# Minibinder design against an alphaproteobacterial N-acetyltransferase

The target was an N-acetyltransferase from Alphaproteobacteria, possibly a single domain of it.

Target sequence: MIFETPRLIARRFAPRDLTDFVSMRSDPEVARFQGWESFSEDDGRRFIDDLAGKEPGQPGWFQFALEDKATRSFAGDCGLNIHADDGRLARIGYTLARAFWNRGLATEAVAGLAAYAFERFPIHRITASVDPRNVASCRVLEKAGFVKEGHFRQSEWFKGAWADDAIYARLR

Starting binder: MRRFLTRLIRFPDGNPARVTYREGIIKIFLPNPSYEDETIREAARELGLSEEEARRRARVYLRV

Computed backbone of the complex, before any changes:
Amino acid sequence: MIFETPRLIARRFAPRDLTDFVSMRSDPEVARFQGWESFSEDDGRRFIDDLAGKEPGQPGWFQFALEDKATRSFAGDCGLNIHADDGRLARIGYTLARAFWNRGLATEAVAGLAAYAFERFPIHRITASVDPRNVASCRVLEKAGFVKEGHFRQSEWFKGAWADDAIYARLR
Amino acid sequence: MRRFLTRLIRFPDGNPARVTYREGIIKIFLPNPSYEDETIREAARELGLSEEEARRRARVYLRV
């Protein structure tokens, strides 16, 4: 366990997470606004294997497995990216399995990750990038104390089309 | 000096990373964080930068 919330444990990925992780990321509704077009078992193994040598305080992306305390089931993942050029700056990401949507768990995970990041590291500012059409994710960020700071029209080429990008931030 | 405005870096699984270089910043959207180091190394090679310098200039995003 690396950190926890009332209903979630954030921990290292383990080989046992592979099946549920791939199932989550290959779900079309989960992947709709995300940066992957497909997610195979080989993609999941690469993801988990690449984490083995990493620690959450290092520059670059570190990913946490999210476990539901009540069922001990894999609920999703979240990530923290500490900037290589300035460790006072970080980015986050998150994804929940569809079975865990609409229960306030995404907000809980994001708020818990931000609290962990501010407590453990000299981070001043955390940002997140979201497609503004992903209204649910925008609401999650807002409820977790993030403020929308920018909206960039057709700034990203995603899945064969131009897409907007919205930037949310939370200060220490 | 040669500049790369925007390019796609494709991995064997077919999920591309999008890399834009402009004004000393390397903006990267990844499909999978496991590609972070490889994407930075490829950007460094293309720009004639050390891996350390490319990492310092990189702004690496995952969509939420």
């Amino acid at each position: 366990m690396i950190f926890e919330t009332p209903r979630l444990i954030a921990r290292r990925f383990a080989p046992r997470d592979l099946t549920d992780f791939v199932s989550m990321r290959s779900d079309p509704e989960v992947a709709r606004f995300q940066g992957w077009e497909s997610f195979s078992e080989d993609d999941g193994r690469r993801f988990i294997d690449d984490l083995a040598g990493k620690e959450p305080g290092q520059p670059g992306w570190f990913q946490f497995a999210l476990e539901d305390k009540a069922t001990r089931s894999f609920a999703g993942d979240c990530g923290l990216n500490i900037h290589a050029d300035d460790g006072r700056l970080a980015r986050i990401g998150y994804t929940l399995a569809r079975a865990f949507w609409n229960r306030g768990l995404a907000t809980e995970a994001v708020a818990g990750l931000a609290a962990y990041a501010f407590e453990r590291f000299p981070i001043h500012r955390i940002t997140a990038s979201v497609d503004p059409r992903n209204v649910a994710s925008c609401r999650v960020l807002e409820k977790a104390g993030f403020v929308k700071e920018g909206h960039f029209r057709q700034s990203e080429w995603f899945k064969g089309a131009w897409a907007d990008d919205a930037i949310y931030a939370r200060l220490r | 000096m040669r500049r790369f405005l925007t390019r796609l870096i494709r991995f064997p699984d077919g999920n591309p990373a999008r890399v834009t270089y402009r004004e000393g910043i390397i903006k990267i959207f990844l499909p999978n964080p496991s590609y972070e180091d490889e994407t930075i190394r490829e950007a460094a090679r293309e720009l004639g930068l050390s891996e350390e310098e490319a990492r310092r200039r990189a702004r690496v995003y995952l969509r939420v």

All structures were computed, and every effect on binding was judged from those predictions rather than measured.

## The binder's strands and central loop

The first step made the replacement Y61L in the binder's fourth strand, where Tyr61 lay against target Arg91 and Ser129. The mutation compromised predicted affinity. No reliable bound arrangement emerged, perhaps because leucine lacks the flat ring that can rest along an arginine. The starting design remained the incumbent, the best so far and the basis for the next step.

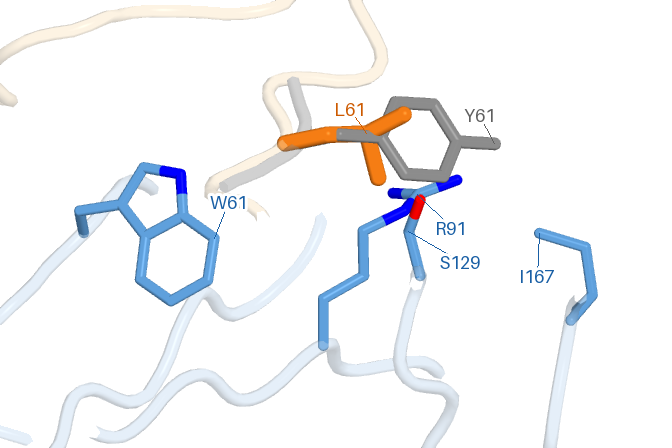
Y61L near target Trp61, Arg91 and Ser129, with the old side chain gray, the new one orange and target residues blue. These views use one predicted model apiece and draw its polar contacts as dashes; only those that persist from model to model count as bonds in the text.

Step 2 was F29Y/E38I. Binder Phe29, in the third strand, touched target Ser129, Glu156 and Phe158, while Glu38, in the first helix, had no steady partner. Against the incumbent, predicted binding was far worse. The complex could not be modelled reliably, and the pair was dropped without either replacement being singled out.

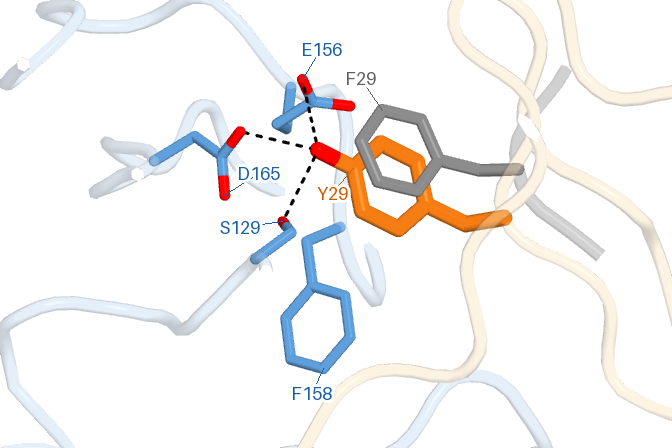
F29Y beside target Ser129, Glu156, Phe158 and Asp165.

P31V changed the binder's central loop, where Pro31 rested on target Trp36. In the model, it seemed to hurt binding badly and was discarded. The binder's placement became uncertain, possibly because proline's rigid ring had held the loop in shape.

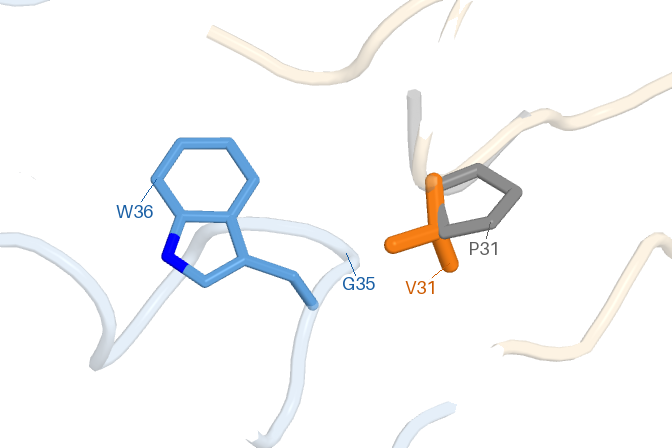
P31V beside target Gly35 and Trp36.

Next came P16N/R55W/V60M. Binder Pro16 and Arg55 only grazed target Glu37 and Ala84, respectively, while fourth-strand Val60 touched target Trp61 and hydrogen-bonded to it through its own backbone. With these introduced, binding was predicted to weaken, so the incumbent stayed. No dependable complex was available to reveal a cause.

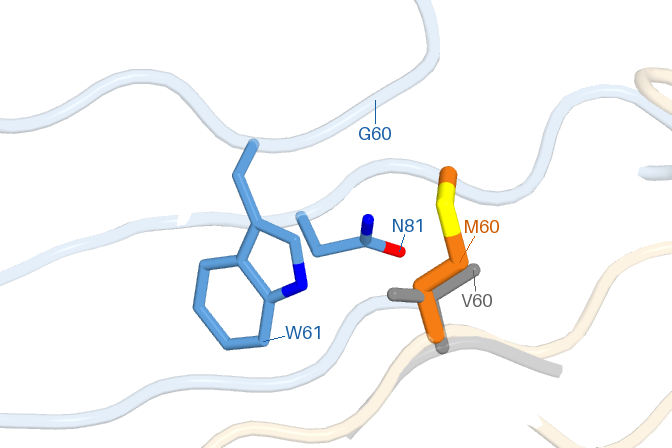
V60M near target Gly60, Trp61 and Asn81.

## The binder's tail and polar contacts

V64W replaced the binder's C-terminal valine, which nestled against target Gly93, Tyr94 and Val130, its backbone bonding to Ser129, Asn134 and Ser137. The mutation severely compromised predicted affinity and was rejected. No clear binding position remained, suggesting that tryptophan was too bulky for this recess.

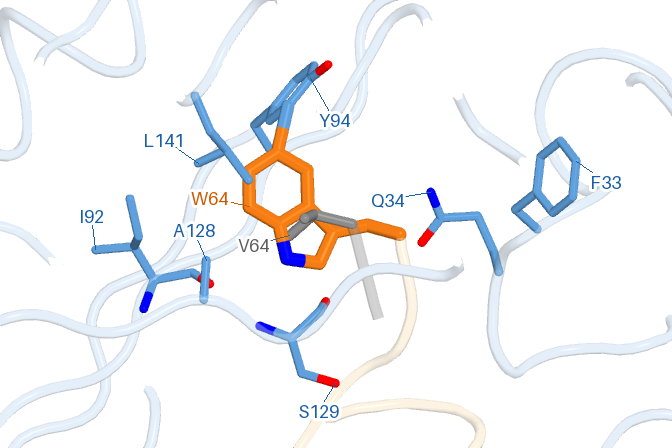
V64W among target Phe33, Gln34, Tyr94, Ser129 and Leu141.

Step 6 combined N15R/P31R/Y35E. Binder Asn15 and Pro31 both touched target Trp36, Asn15 also hydrogen-bonded to the backbone of target Glu37 and Ser38, and binder Tyr35 leaned on target Arg46. The variant was computed to be far worse than the incumbent and was dropped. Its placement was unresolved. Losing the proline might have sufficed, given P31V, but the effects were not separated.

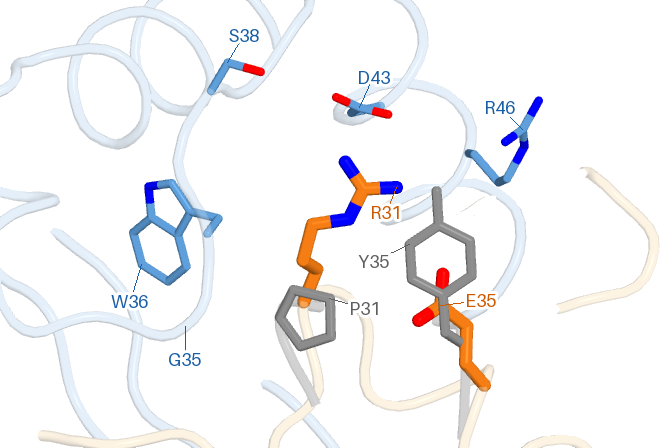
P31R/Y35E near target Trp36, Asp43 and Arg46.

K27E reversed the charge of binder Lys27, a third-strand residue salt-bridged to target Glu156. It seemed very harmful to modelled binding and was not kept. No trustworthy complex resulted, and the likely reason was that attraction to Glu156 had become repulsion.

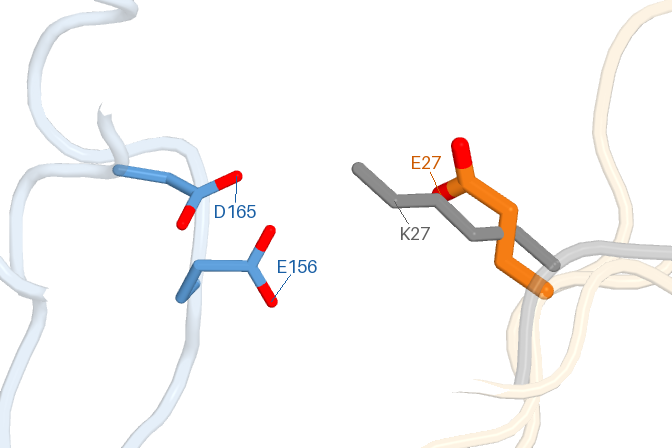
K27E near target Glu156 and Asp165.

R18E/L30F/E36G followed. Binder Arg18 lay on target Trp157, and Leu30 brushed target Trp61. Binder Glu36, in the first helix, touched target Gly60 and hydrogen-bonded to Asn81 and the Trp61 backbone. With all three introduced, binding was expected to weaken sharply, so the incumbent stood. The binder had no settled position. Glycine cannot make glutamate's side-chain bonds, though the other replacements may also have mattered.

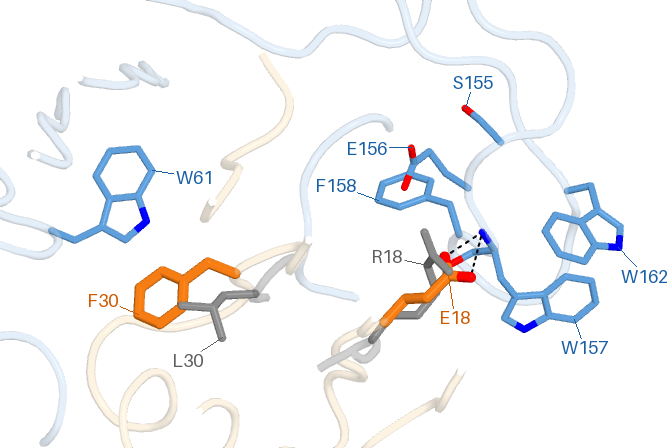
R18E/L30F near target Trp61, Glu156, Trp157 and Phe158.

## Around target Trp61 and Ser129

V60T altered binder Val60, the strand residue touching and backbone-bonded to target Trp61. The mutation boosted predicted affinity, and the variant became the incumbent. Thr60 hydrogen-bonded to target Trp61 and Asn81, and its backbone bonded to Arg91. Threonine keeps valine's size and strand-friendly branching, so its hydroxyl probably satisfied polar neighbours without disturbing the fit.

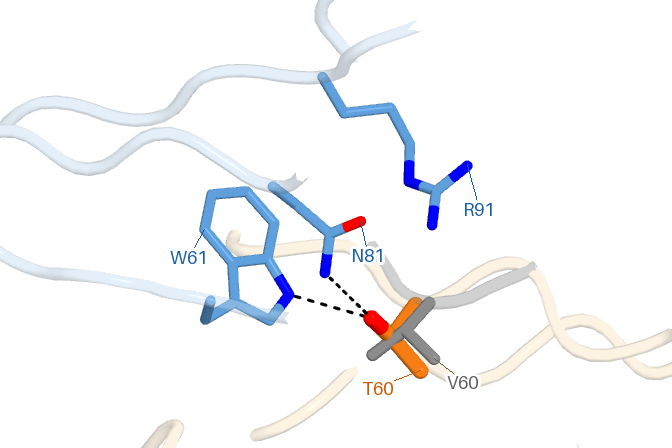
V60T beside target Trp61, Asn81 and Arg91.

Step 10 was F29R/N32S/V64L. In the incumbent, Phe29 touched target Ser129 and Glu156, loop residue Asn32 met target Phe47 and the Asp43 backbone, and Val64 occupied the recess at target Tyr94. Predicted binding was far better, and all three were carried forward.

Binder Arg29 formed salt bridges with target Glu156 and Asp165 and a hydrogen bond with Ser129, while binder Ser32 bonded to target Arg25. Binder Leu64 kept the recess contacts and added a backbone bond to target Asp131. Elsewhere, binder Asp37 gained a salt bridge to target Lys54, and binder Lys27 lost one to Asp165. Better charge matching plausibly helped, but no replacement could be credited alone.

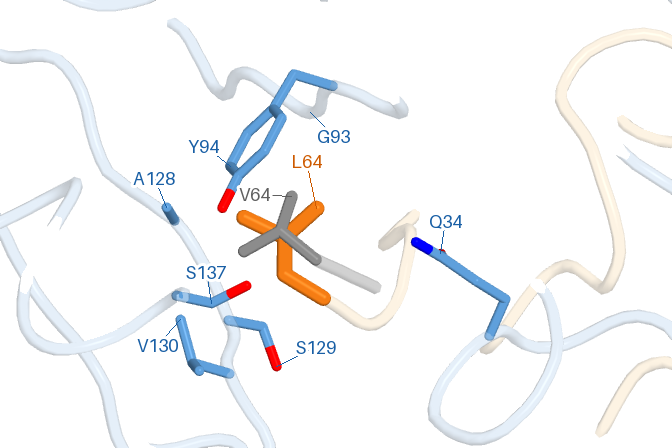
V64L among target Gly93, Tyr94, Ser129 and Val130.

E36V replaced binder Glu36, which still touched target Gly60 and Trp61 and bonded to Asn81 and the Trp61 backbone. It seemed to hurt modelled binding greatly and was discarded. The prediction offered no firm arrangement. Valine's short, nonpolar side chain presumably could not stand in for the carboxylate.

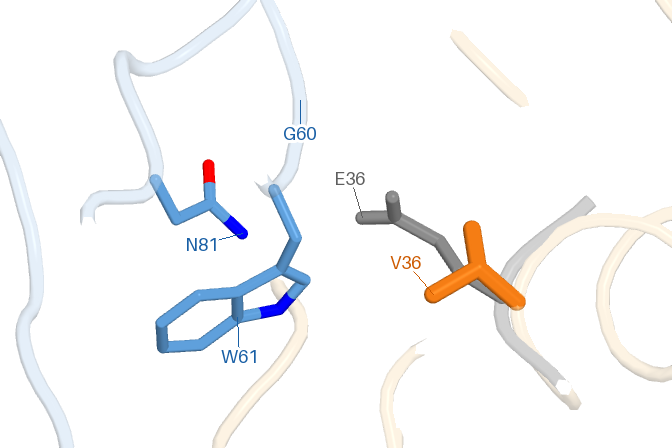
E36V beside target Gly60, Trp61 and Asn81.

## The target's Trp36 loop and Tyr94 recess

P31L changed binder Pro31, now joined to target Trp36 by a hydrogen bond between backbones. With leucine introduced, binding was predicted to weaken greatly, and the proline stayed. As with valine, no convincing complex formed, suggesting that the loop needed proline's geometry more than a hydrophobic side chain.

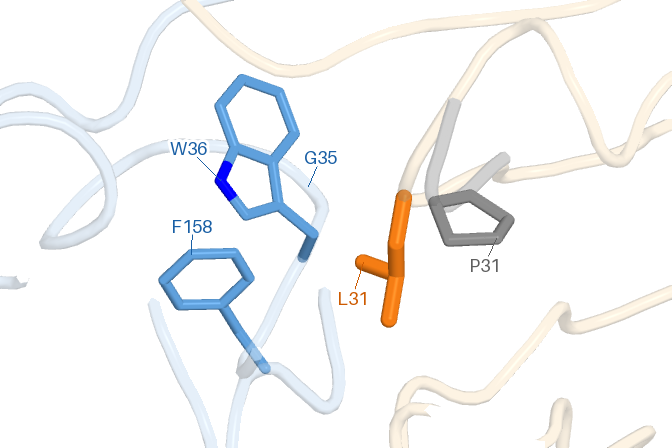
P31L near target Gly35, Trp36 and Phe158.

In N15Y/L62P, binder Asn15 had been touching target Trp36 and bonding to the Glu37 and Ser38 backbone, while tail residue Leu62 lay against target Trp61. The pair severely compromised predicted affinity and was dropped. With the binder's position uncertain, either the loss of the amide or a proline constraining the tail could have been responsible.

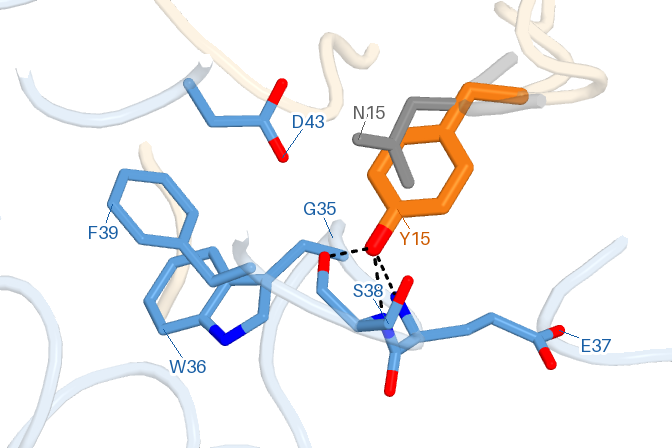
N15Y near target Trp36, Glu37 and Ser38.

L64Q changed the binder's terminal leucine, which sat against target Gly93, Tyr94 and Val130 with backbone bonds to Ser129 and Asp131. Predicted binding was about equivalent to the incumbent's, and leucine was retained. Gln64 preserved those contacts and added a hydrogen bond to the target Tyr94 backbone. Size apparently mattered more here than hydrophobicity.

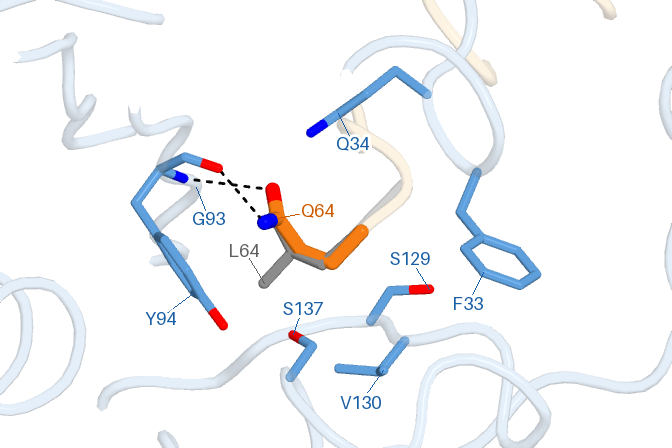
L64Q among target Gly93, Tyr94, Ser129 and Val130.

Step 15 tried L30A/E36Q/L64V. Binder Leu30 skimmed target Gly35 and Trp61, Glu36 bonded to target Trp61 and Asn81, and Leu64 filled the recess. The set seemed to hurt modelled binding badly and was rejected. No credible complex emerged. Valine had fitted at position 64 earlier, which cast suspicion on the other two without proving it.

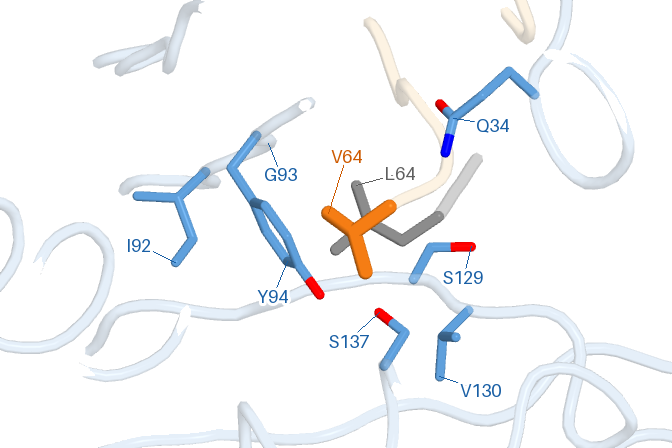
L64V among target Gly93, Tyr94, Ser129 and Val130.

## Around target Arg91 and the acidic patch

L30M/Y61W replaced binder Leu30, at the fringe of the interface, and Tyr61, which now both touched and hydrogen-bonded to target Arg91. With both introduced, binding was expected to weaken markedly, so the incumbent stayed. The model could not place the binder with confidence. Tryptophan is larger than tyrosine and lacks its hydroxyl, but its effect was not isolated.

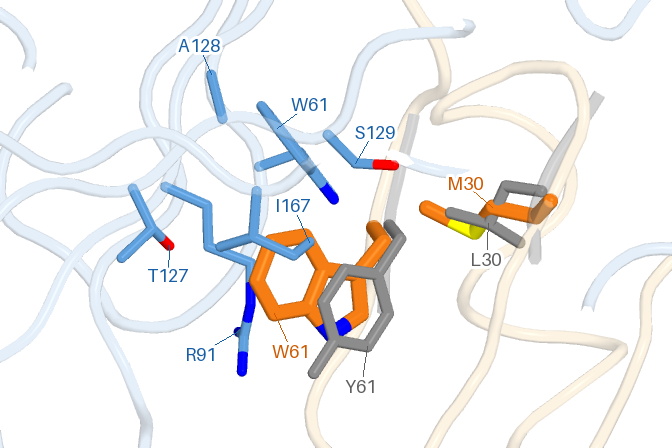
Y61W/L30M near target Trp61, Arg91, Ser129 and Ile167.

L8E/L62V changed binder Leu8, a first-strand residue with no steady partner, and Leu62, which lay against target Trp61. The pair boosted predicted affinity and was adopted. Binder Val62 kept the Trp61 contact, and Glu8 just grazed target Trp157. Binder Arg63 gained a salt bridge to target Asp165 and Leu64 reached target Leu141, while binder Pro33 lost touch with target Phe47. The smaller valine may have let the tail settle, though Glu8 could have contributed.

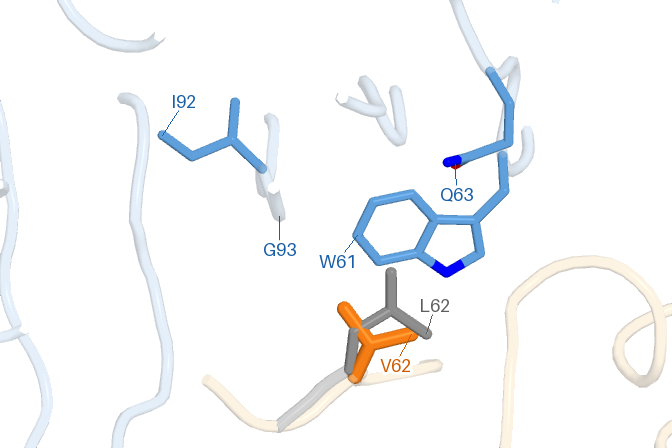
L62V near target Trp61, Gln63, Ile92 and Gly93.

Step 18 was P16E/R56Q/Y61R. Binder Pro16 rested on target Glu37, Arg56 brushed target Asp85, and Tyr61 was bonded to target Arg91. Computed binding was far worse than the incumbent's, and the set was dropped. Binder Glu16 had no steady contact, and Gln56 remained marginal. Binder Arg61 still touched target Arg91 and formed a salt bridge with Glu156, but binder Lys27 lost its own bridge to Glu156, and binder Arg10 lost one to target Glu37. The new charges may have disrupted existing pairings.

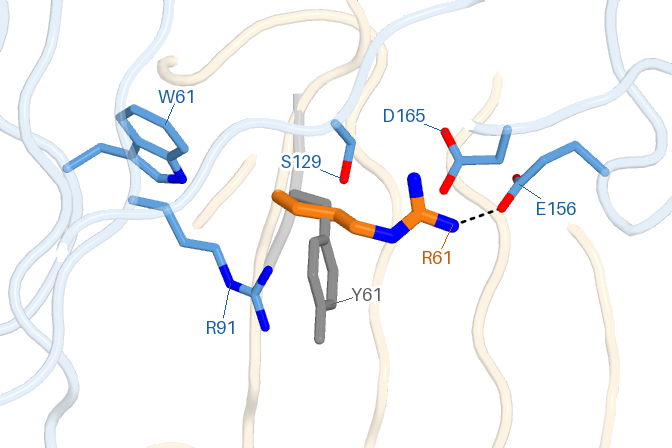
Y61R near target Arg91, Ser129, Glu156 and Asp165.

S32D/R63H replaced binder Ser32, hydrogen-bonded to target Arg25, and tail residue Arg63, which formed salt bridges with target Asp131 and Asp165, bonded to the Asp164 backbone and touched Glu156 and Phe158. The pair seemed to hurt modelled binding greatly and was discarded. Binder Asp32 and His63 made only glancing contacts, and Leu64 traded its backbone bond to target Asp131 for one to Asn134. Histidine, shorter and mostly neutral, probably could not serve the acidic patch, although the serine's bond was lost too.

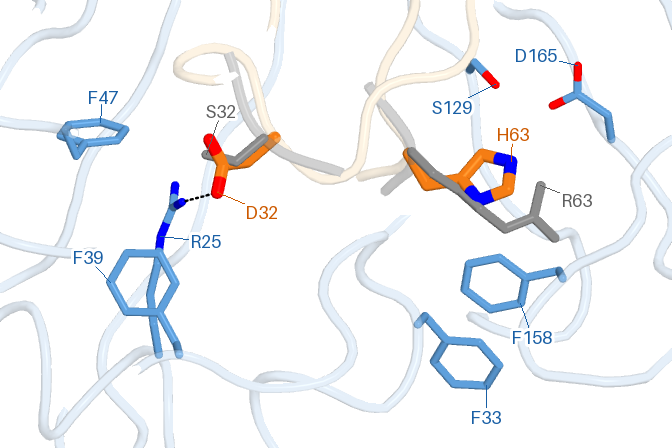
R63H/S32D near target Arg25, Phe47, Phe158 and Asp165.

## What the target wants from a binder

The best design came from step 17 and carried L8E/F29R/N32S/V60T/L62V/V64L. Its interface was modelled confidently, and its predicted binding was far better than the starting design's.

Final binder: MRRFLTREIRFPDGNPARVTYREGIIKIRLPSPSYEDETIREAARELGLSEEEARRRARTYVRL

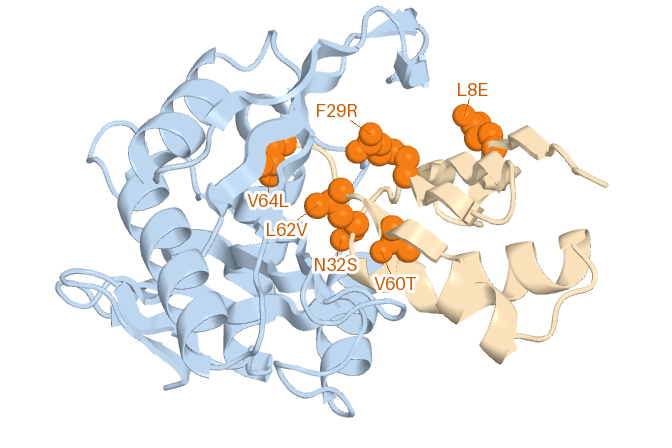
The whole final complex, with the target pale blue, the binder pale orange and side chains that differ from the start as orange spheres.

The predictions favored long, positive side chains at binder positions 27, 29 and 63, facing the acidic patch of target Asp131, Glu156 and Asp165. Near target Trp61 and Asn81, they favored hydrogen bonding from binder Glu36 and Thr60, with a compact hydrophobic residue at 62. They preferred binder Tyr61 against target Arg91, Pro31 beside target Trp36, and a medium-sized residue such as leucine or glutamine at 64. Binder Asn15 and Ser32 supplied polar contacts, though, like positions 29, 62 and 63, they were only ever changed alongside others.

The clearest things to avoid, by these predictions, were an acid at binder position 27, valine or leucine at 31, valine at 36, leucine at 61 and tryptophan at 64.